# Nanobody substitutions against the exodeoxyribonuclease VII small subunit

The target was the exodeoxyribonuclease VII small subunit from the Parcubacteria group.

Target sequence: MTEKKHKKEKLDVSQAFAELEAITAWFEKGETDLELGLKKYEQAMELAKALQLKLEQAENKINEIQNLNK

Starting nanobody (VHH), numbered sequentially: EVQLVESGGGLVQAGGSLRLSCAASGFTVSSNWMTWYRQAPGKEREWVAAIGIVGTTYYADSVKGRFTISRDNSKNTVYLQMNSLKPEDTAVYYCNVEYLTPRGRLIDYWGQGTQVTVSS

Backbone model:
């Protein structure tokens, strides 16, 4: 059975930014459901963290390739 | 035109299972937040389960562990698998999309609902 955790580590950057935009629009709309709002907020924080990690991994990969060409 | 059509409701005995379907048209389900809501007679409408754009799923505490939301992008359809049903799950179940317009605003669209009745 293939682990589903691998899909989360392979985050689609375009979808992640679209999700962040949708969550922001939801809060700007002024919705009042606290439980759903907290879950959306938590998702936004997790997405921001995952995007930051993915950018760090891309930077490390570029540096690794540059060192191999030396 | 955005449309949502729910199906799969019915009468089931307590402890039983049902799978609801929400067929969407006019937008792509994987590009929007999709949420199941329910409304029992005399009560306010409440959210039940949601699936976000990246595919993360969320559940209200009252259904966590018993209900599973999923989507099939090839059929542009969202599902709600309901297991271990209880009489208090009796309600009309609605599919909802928070459609994000190109200008960055959300517009809510709703289906007509499908009745779920759980007998003891």
């Amino acid at each position: 059975m293939t682990e589903k955790k691998h899909k989360k580590e392979k985050l689609d950057v375009s979808q992640a930014f679209a999700e962040l935009e949708a969550i922001t629009a939801w809060f700007e709309k002024g919705e009042t459901d606290l439980e759903l709002g907290l879950k959306k907020y938590e998702q936004a924080m997790e997405l921001a963290k995952a995007l930051q990690l993915k950018l760090e991994q891309a930077e490390n990969k570029i540096n690794e390739i540059q060192n191999l060409n030396k | 035109e955005v449309q949502l059509v729910e199906s799969g409701g019915g009468l089931v005995q307590a402890g039983g299972s049902l799978r609801l379907s929400c067929a969407a048209s006019g937008f792509t389900v994987s590009s929007n937040w999709m949420t199941w809501y329910r409304q029992a007679p005399g009560k306010e409408r409440e959210w039940v389960a949601a699936i976000g754009i990246v595919g993360t799923t969320y559940y209200a505490d009252s259904v966590k562990g018993r209900f599973t939301i999923s989507r099939d992008n090839s059929k542009n359809t969202v599902y709600l698998q309901m297991n271990s049903l209880k009489p208090e799950d009796t309600a009309v179940y609605y599919c909802n999309v928070e459609y994000l317009t190109p200008r960055g605003r959300l517009i809510d669209y709703w289906g007509q609902g499908t009745q779920v009745t759980v007998s003891s």

All structures and effects on binding described here were computed, and none was measured.

## I53Y

The I53Y design scored below the starting nanobody, which remained the template. In CDR2, Ile53 had rested against target Gln15, Ala18 and Glu19, with a backbone hydrogen bond to Glu19. The tyrosine variant could not be placed reliably. A rigid aromatic ring may fit this helical surface less well than an aliphatic side chain.

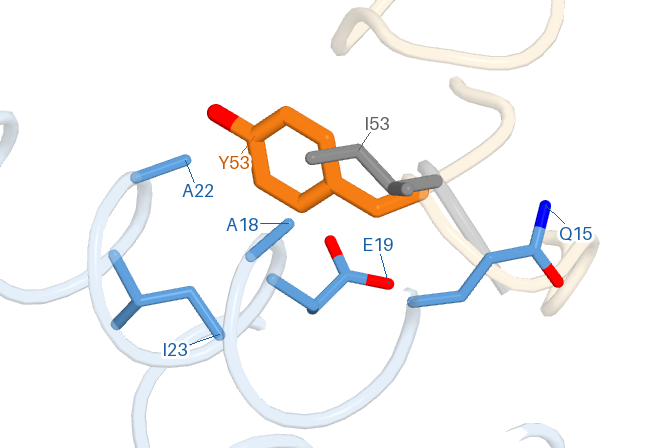
I53Y overlaid on the template pose near Gln15, Ala18 and Glu19, with the old side chain gray, the new one orange and target residues blue. Dashes in these pictures mark polar contacts in a single prediction; the text goes by what most predictions agree on, which may be fewer bonds.

## G104M

G104M was predicted to be tolerated, scoring about level with the template, and was not retained. Gly104 in CDR3 had only grazed target Glu21 and Ala25, whereas methionine lay against Glu21. There was evidently room for a side chain, but a nonpolar one may have little to gain beside a carboxylate.

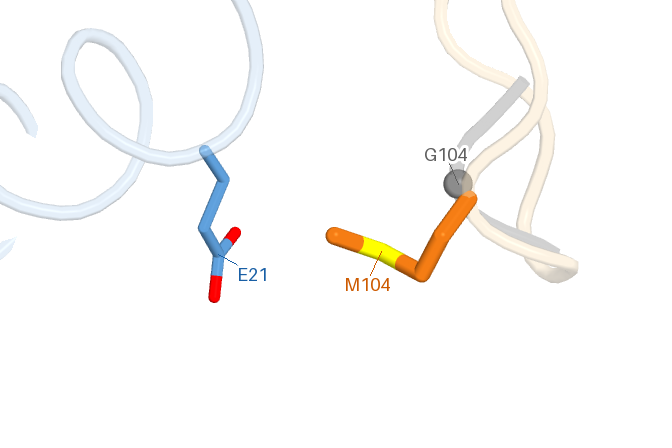
G104M beside target Glu21.

## W33R

W33R was predicted to be severely damaging and was discarded. Trp33 in CDR1 had contacted target Glu19 and Lys40 and formed a hydrogen bond with Glu19. No dependable binding mode emerged with arginine. Although it could in principle pair with Glu19, arginine lacks the broad indole surface and might repel Lys40.

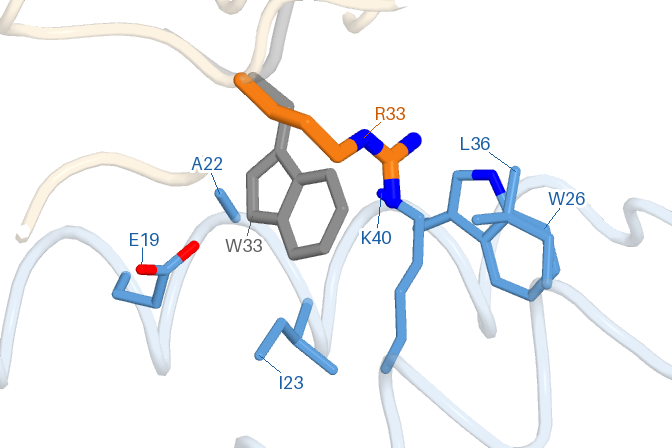
W33R overlaid on the template pose among target Glu19, Ile23, Trp26 and Lys40.

## I53M/V54T/T56S/L106F

This combination scored far below the template and was rejected. Binder Ile53 and Val54 had gripped the helix around target Gln15 and Glu19, Thr56 had hydrogen-bonded to Gln43, and Leu106 had covered Ala25 and Trp26. The variant's position on the target was uncertain, and no single substitution could be blamed.

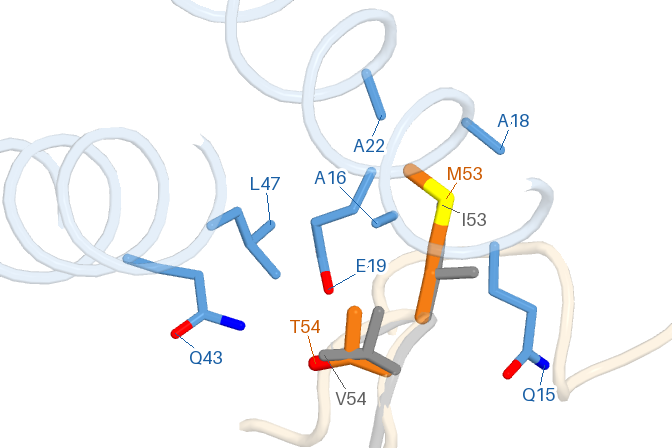
V54T and I53M overlaid on the template pose near target Gln15, Ala18, Glu19 and Leu47.

## L106I

L106I was predicted to bind more tightly. Leu106 in CDR3 had touched target Ala25 and Trp26; isoleucine kept those contacts and also reached Ala22 and Lys29. Branching closer to the backbone probably spread the same hydrophobic volume more effectively along the helix. This design became the template.

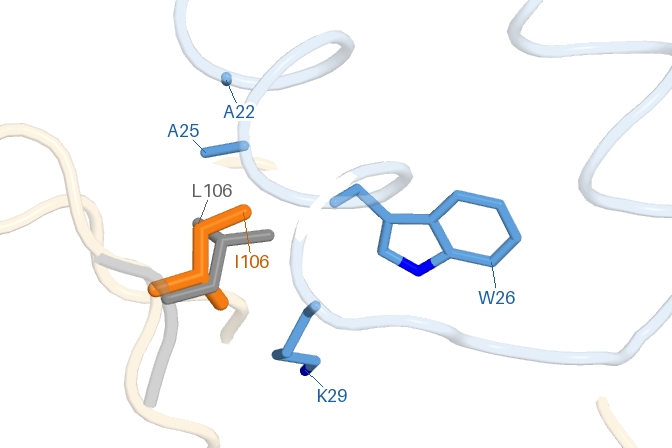
L106I against target Ala22, Ala25, Trp26 and Lys29.

## G52S

G52S was computed to be unfavorable and was not kept. Gly52 in CDR2 had made little contact with target Glu19. Serine formed hydrogen bonds to Glu19 and Gln43, and binder Ile53 gained a backbone bond to Gln15. However, Trp33 lost target Ile23, Ile53 lost Ala18, and Asp61 lost its backbone bond to Glu35. Even a small side chain here appeared to shift the surrounding interface at a net cost.

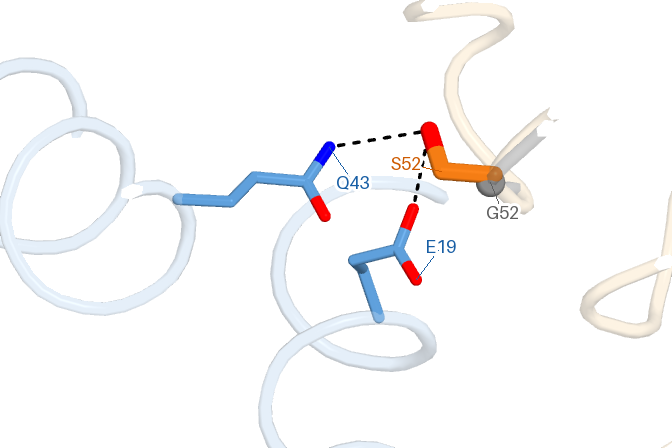
G52S with target Glu19 and Gln43.

## L100V

The L100V design was predicted to bind more weakly, so leucine stayed. Leu100 in CDR3 had spanned target Glu21 and Ala22, but valine reached only Ala22, and binder Ile106 lost its own contact with that alanine. Valine was probably too short to complete this patch.

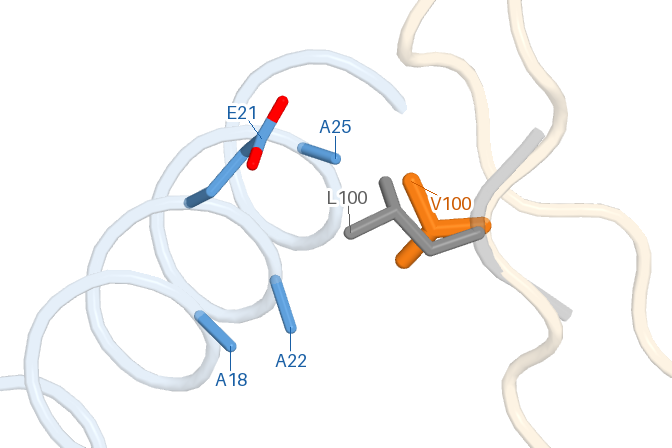
L100V near target Ala18, Glu21, Ala22 and Ala25.

## V54A/T56Y/Y58I/L100P

Together these substitutions were predicted to be highly damaging, and the template stood. They replaced binder side chains facing target Gln15 and Glu19 (Val54), Gln43 (Thr56 and Tyr58), Lys39 (Tyr58), and Glu21 and Ala22 (Leu100). The modelled complex was unreliable. Lost packing or a proline constraint on CDR3 could have contributed, but the effects were not separable.

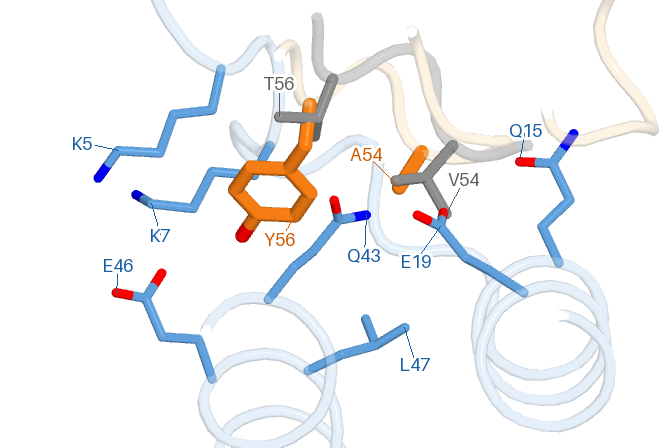
T56Y and V54A near target Gln15, Glu19, Gln43 and Leu47.

## T56I

T56I scored below the template and was dropped. Thr56 in CDR2 had formed a hydrogen bond with target Gln43, which isoleucine only brushed. Binder Trp33 also lost contact with target Ile23. Both residues at position 56 are β-branched, so the missing hydroxyl was a likely cause.

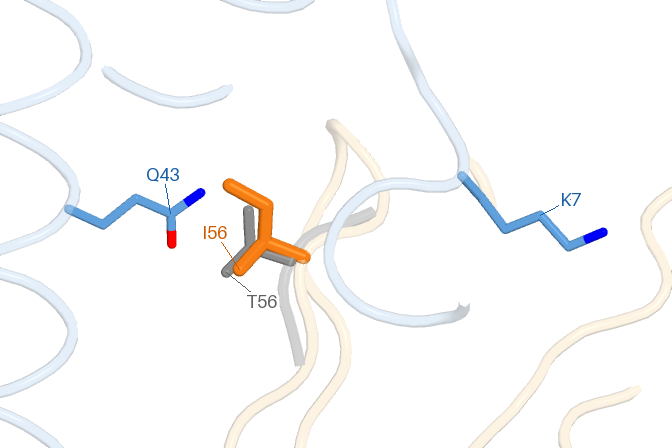
T56I near target Lys7 and Gln43.

## Y58L

Y58L was computed to be favorable and was adopted as the template. Tyr58 in CDR2 had lain against target Lys39 and Gln43, with a hydrogen bond to the latter. Leucine instead contacted Lys39 and Lys40, and framework Asp61 gained a salt bridge to Lys39. Binder Trp33 lost its hydrogen bond to Glu19, and Ile106 lost contact with Ala22. The smaller side chain may have compensated by fitting the lysines' aliphatic stems and letting Lys39 pair with the aspartate.

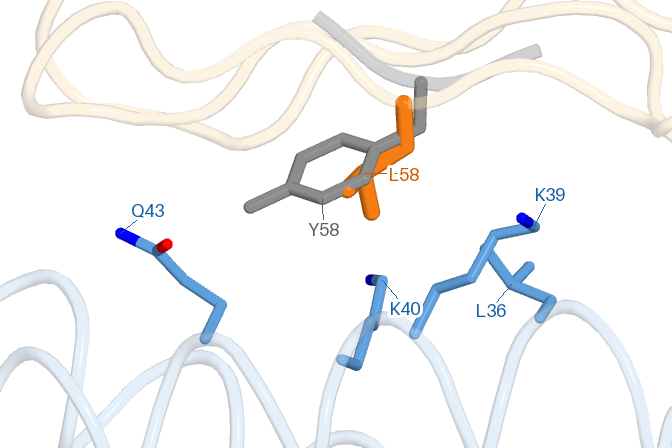
Y58L among target Leu36, Lys39, Lys40 and Gln43.

## E98Y

E98Y scored far below the template and was set aside. Glu98 in CDR3 had touched target Trp26 and formed a salt bridge with Lys40. Tyrosine kept the Trp26 contact but exchanged the bridge for a hydrogen bond to Glu31. Framework Trp47 gained contact with target Asp33, while binder Val54, Leu100 and Ile106 lost Leu47, Ala22 and Trp26, respectively. These scattered changes suggested that the bulky ring displaced the nanobody.

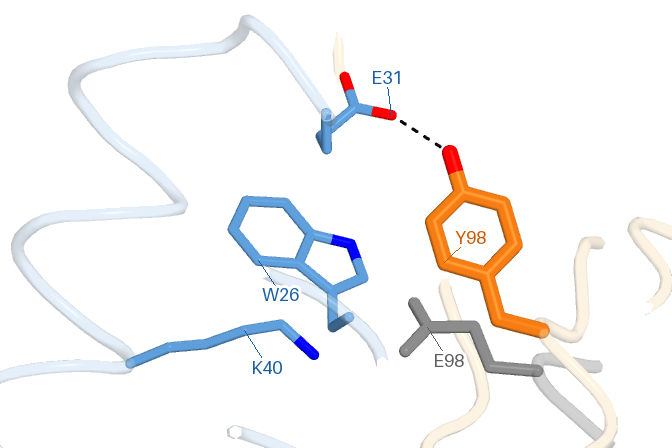
E98Y near target Trp26, Glu31 and Lys40.

## I53L/Y59F/E98N/G104S

This design was predicted to be advantageous, and all four substitutions entered the template. Leu53 kept the isoleucine's contacts with target Ala18 and Glu19 and its backbone bond to Glu19, while a backbone hydrogen bond replaced the packing against Gln15. Phe59, like the tyrosine before it, only skirted target Glu35 and Lys39. Asn98 gave up the Lys40 salt bridge and made little contact with Lys40 or Trp26. Ser104 touched and hydrogen-bonded to target Glu21, which glycine had scarcely reached.

Elsewhere, binder Ser30 gained a backbone hydrogen bond to Gln15 and Thr56 gained a hydrogen bond to Glu19, while Val54 lost Leu47. The added polar contacts may explain the gain, though no substitution could be credited alone. The Lys40 salt bridge was evidently dispensable in this combination.

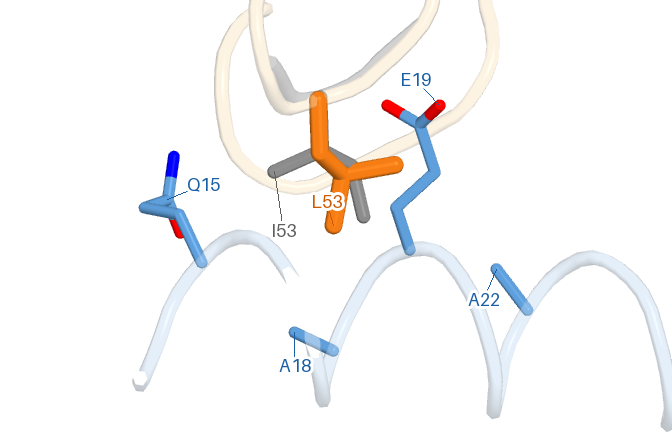
I53L against target Gln15, Ala18, Glu19 and Ala22.

## S104E

S104E was computed to be strongly unfavorable, and serine was retained. The binder's serine had hydrogen-bonded to target Glu21, whereas the glutamate variant had no well-defined placement. Because the similarly long methionine had been tolerated in an earlier template, repulsion between carboxylates was a likelier explanation than size.

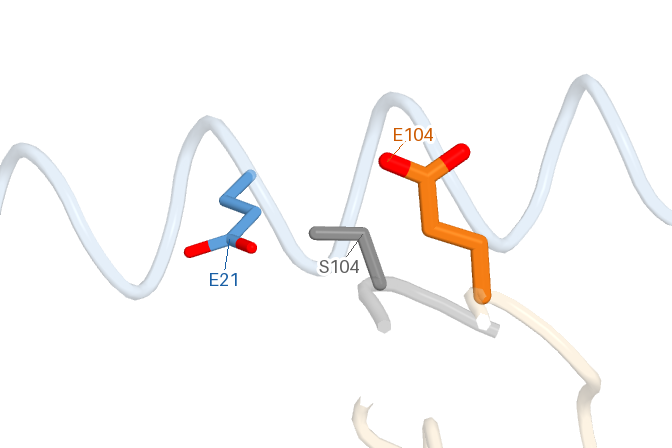
S104E overlaid on the template pose beside target Glu21.

## G52R/V54I/N98K/L100N

These substitutions scored far below the template and were not carried forward. Binder Gly52 had sat near target Glu19, Val54 against Gln15, Ala16 and Glu19, Asn98 near Trp26 and Lys40, and Leu100 against Glu21 and Ala22. The new contacts could not be established. Crowding at position 52, a positive charge near Lys40 and lost hydrophobic surface at position 100 were all plausible liabilities.

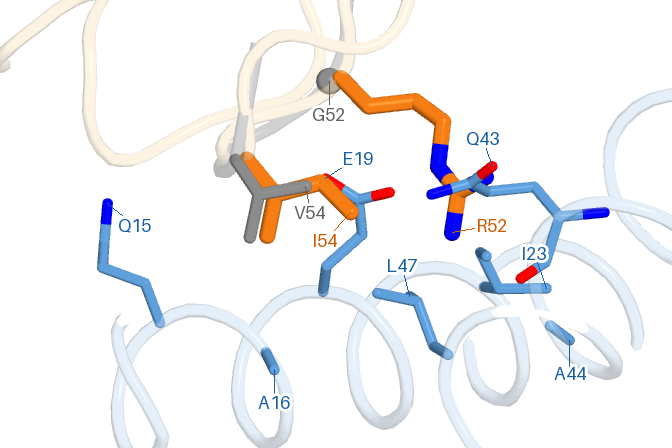
V54I and G52R overlaid on the template pose near target Gln15, Ala16, Glu19 and Gln43.

## L58Y

The reversion L58Y was predicted to bind much more weakly, leaving leucine in place. Leu58 had rested on target Lys39 and Lys40, and restoring tyrosine left the docking uncertain. The direction agreed with the earlier Y58L result, but tyrosine had been accommodated in the starting design. The intervening substitutions may have made it harder to fit; the contacts did not show how.

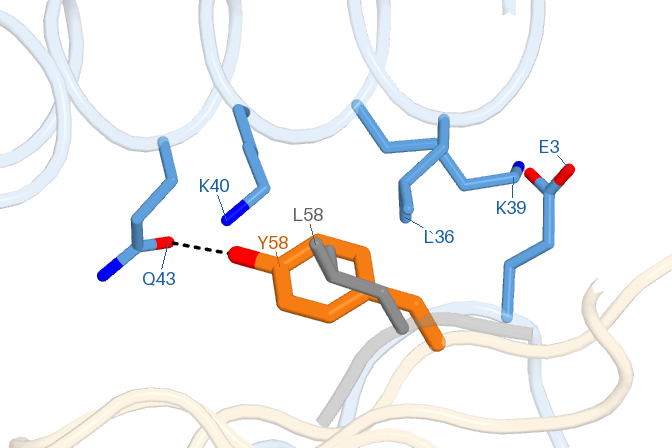
L58Y near target Leu36, Lys39, Lys40 and Gln43.

## S30T

S30T scored essentially the same as the template, which was left unchanged. Serine and threonine at this CDR1 position both bonded to target Gln15 through the backbone, probably explaining why the added methyl group mattered little.

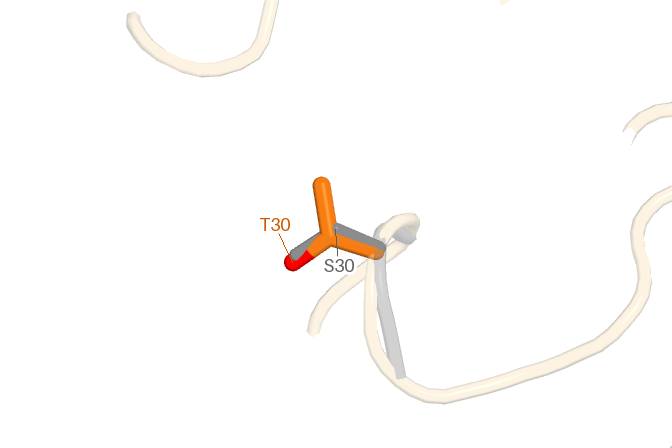
S30T, with no target residue close enough to be drawn.

## S30A/L100K/S104D/I106V

This set was predicted to be very damaging and was discarded. Ala30 lost the backbone bond to target Gln15. Lys100 formed a salt bridge with Glu21 in place of leucine's packing against Glu21 and Ala22, while Asp104 lost serine's hydrogen bond and made no persistent contact. Val106 kept target Lys29 but no longer reached Ala25 or Trp26, and binder Val54 lost Ala16. The new salt bridge apparently could not offset these combined losses.

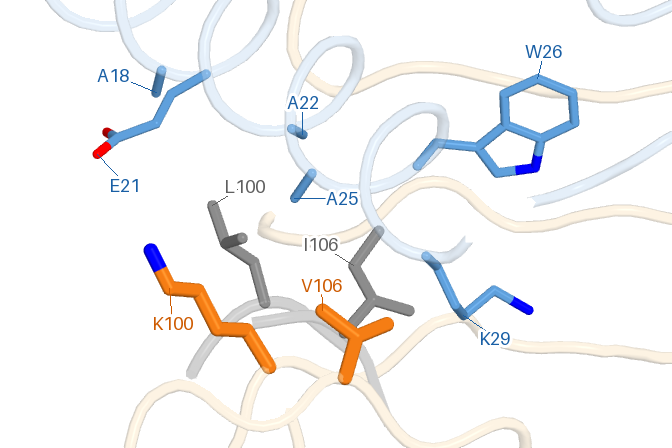
I106V and L100K along target Glu21, Ala22, Ala25, Trp26 and Lys29.

## G52L/G55L/L58G/L100F

The design combining these substitutions scored far below the template and was rejected. Binder Gly52 and Gly55 had lightly touched target Glu19, Leu58 had covered Lys39 and Lys40, and Leu100 had covered Glu21 and Ala22. No credible complex was obtained. Replacing the glycines may have distorted CDR2, although removing the side chain at position 58 or enlarging the one at 100 could also have mattered.

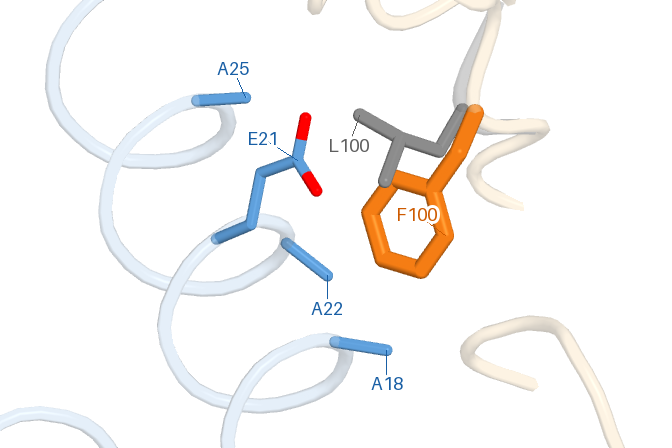
L100F overlaid on the template pose near target Ala18, Glu21, Ala22 and Ala25.

## W33R/L53N/T56Q/I106M

This combination was computed to be highly unfavorable and was not adopted. Binder Trp33 had contacted target Glu19, Ile23 and Lys40, while Leu53 and Thr56 had hydrogen-bonded around Gln15, Glu19 and Gln43. Ile106 had covered Ala25, Trp26 and Lys29. The variant's orientation was unresolved. W33R had been predicted to be severely damaging alone and may have been sufficient here.

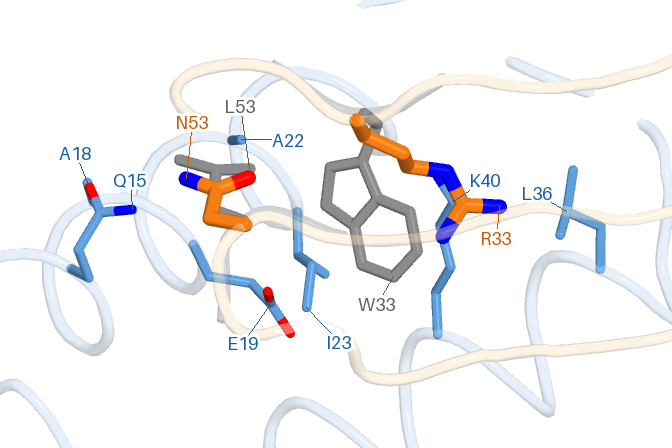
W33R and L53N overlaid on the template pose near target Gln15, Glu19, Ile23 and Lys40.

## Final design

The best design carried I53L/Y58L/Y59F/E98N/G104S/L106I. It scored far above the starting nanobody, and its interface was predicted with moderate confidence.

Final sequence: EVQLVESGGGLVQAGGSLRLSCAASGFTVSSNWMTWYRQAPGKEREWVAAIGLVGTTLFADSVKGRFTISRDNSKNTVYLQMNSLKPEDTAVYYCNVNYLTPRSRIIDYWGQGTQVTVSS

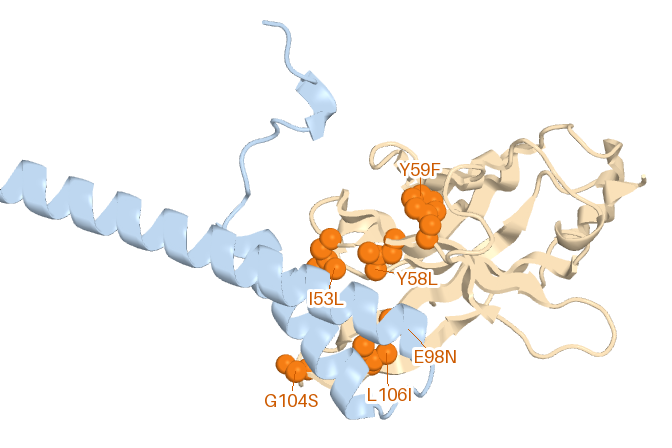
The final complex, with the target pale blue, the binder pale orange and side chains that differ from the start as orange spheres.

## What the predictions favored

Around target Gln15 and Glu19, the predictions favored a compact CDR2 able to form backbone hydrogen bonds. This loop had glycine at binder position 52, aliphatic residues at 53 and 54, and a hydroxyl-bearing threonine at 56 that reached Glu19 and Gln43. Trp33 lay against target Glu19, Ile23 and Lys40, and position 30 accepted serine or threonine.

Against target Lys39 and Lys40, leucine was preferred to tyrosine at binder position 58. Framework Trp47 contacted Glu35, Leu36 and Lys39, and Asp61 paired with Lys39, although neither was varied.

Along the target helix from Glu21 to Lys29, the predictions favored well-fitted aliphatic side chains in CDR3: leucine over valine at 100, and isoleucine over leucine at 106. The best design also had Ser104 bonded to Glu21 and the compact Asn98, both introduced only in combination, as well as the unvaried Asp108 paired with Lys29.

The substitutions to avoid were tyrosine at binder positions 53 and 98, arginine at 33, serine at 52, isoleucine at 56, and acidic residues at 104 facing target Glu21. New hydrogen bonds or salt bridges did not guarantee tighter predicted binding, and several designs that gained them at the expense of existing packing scored below their templates.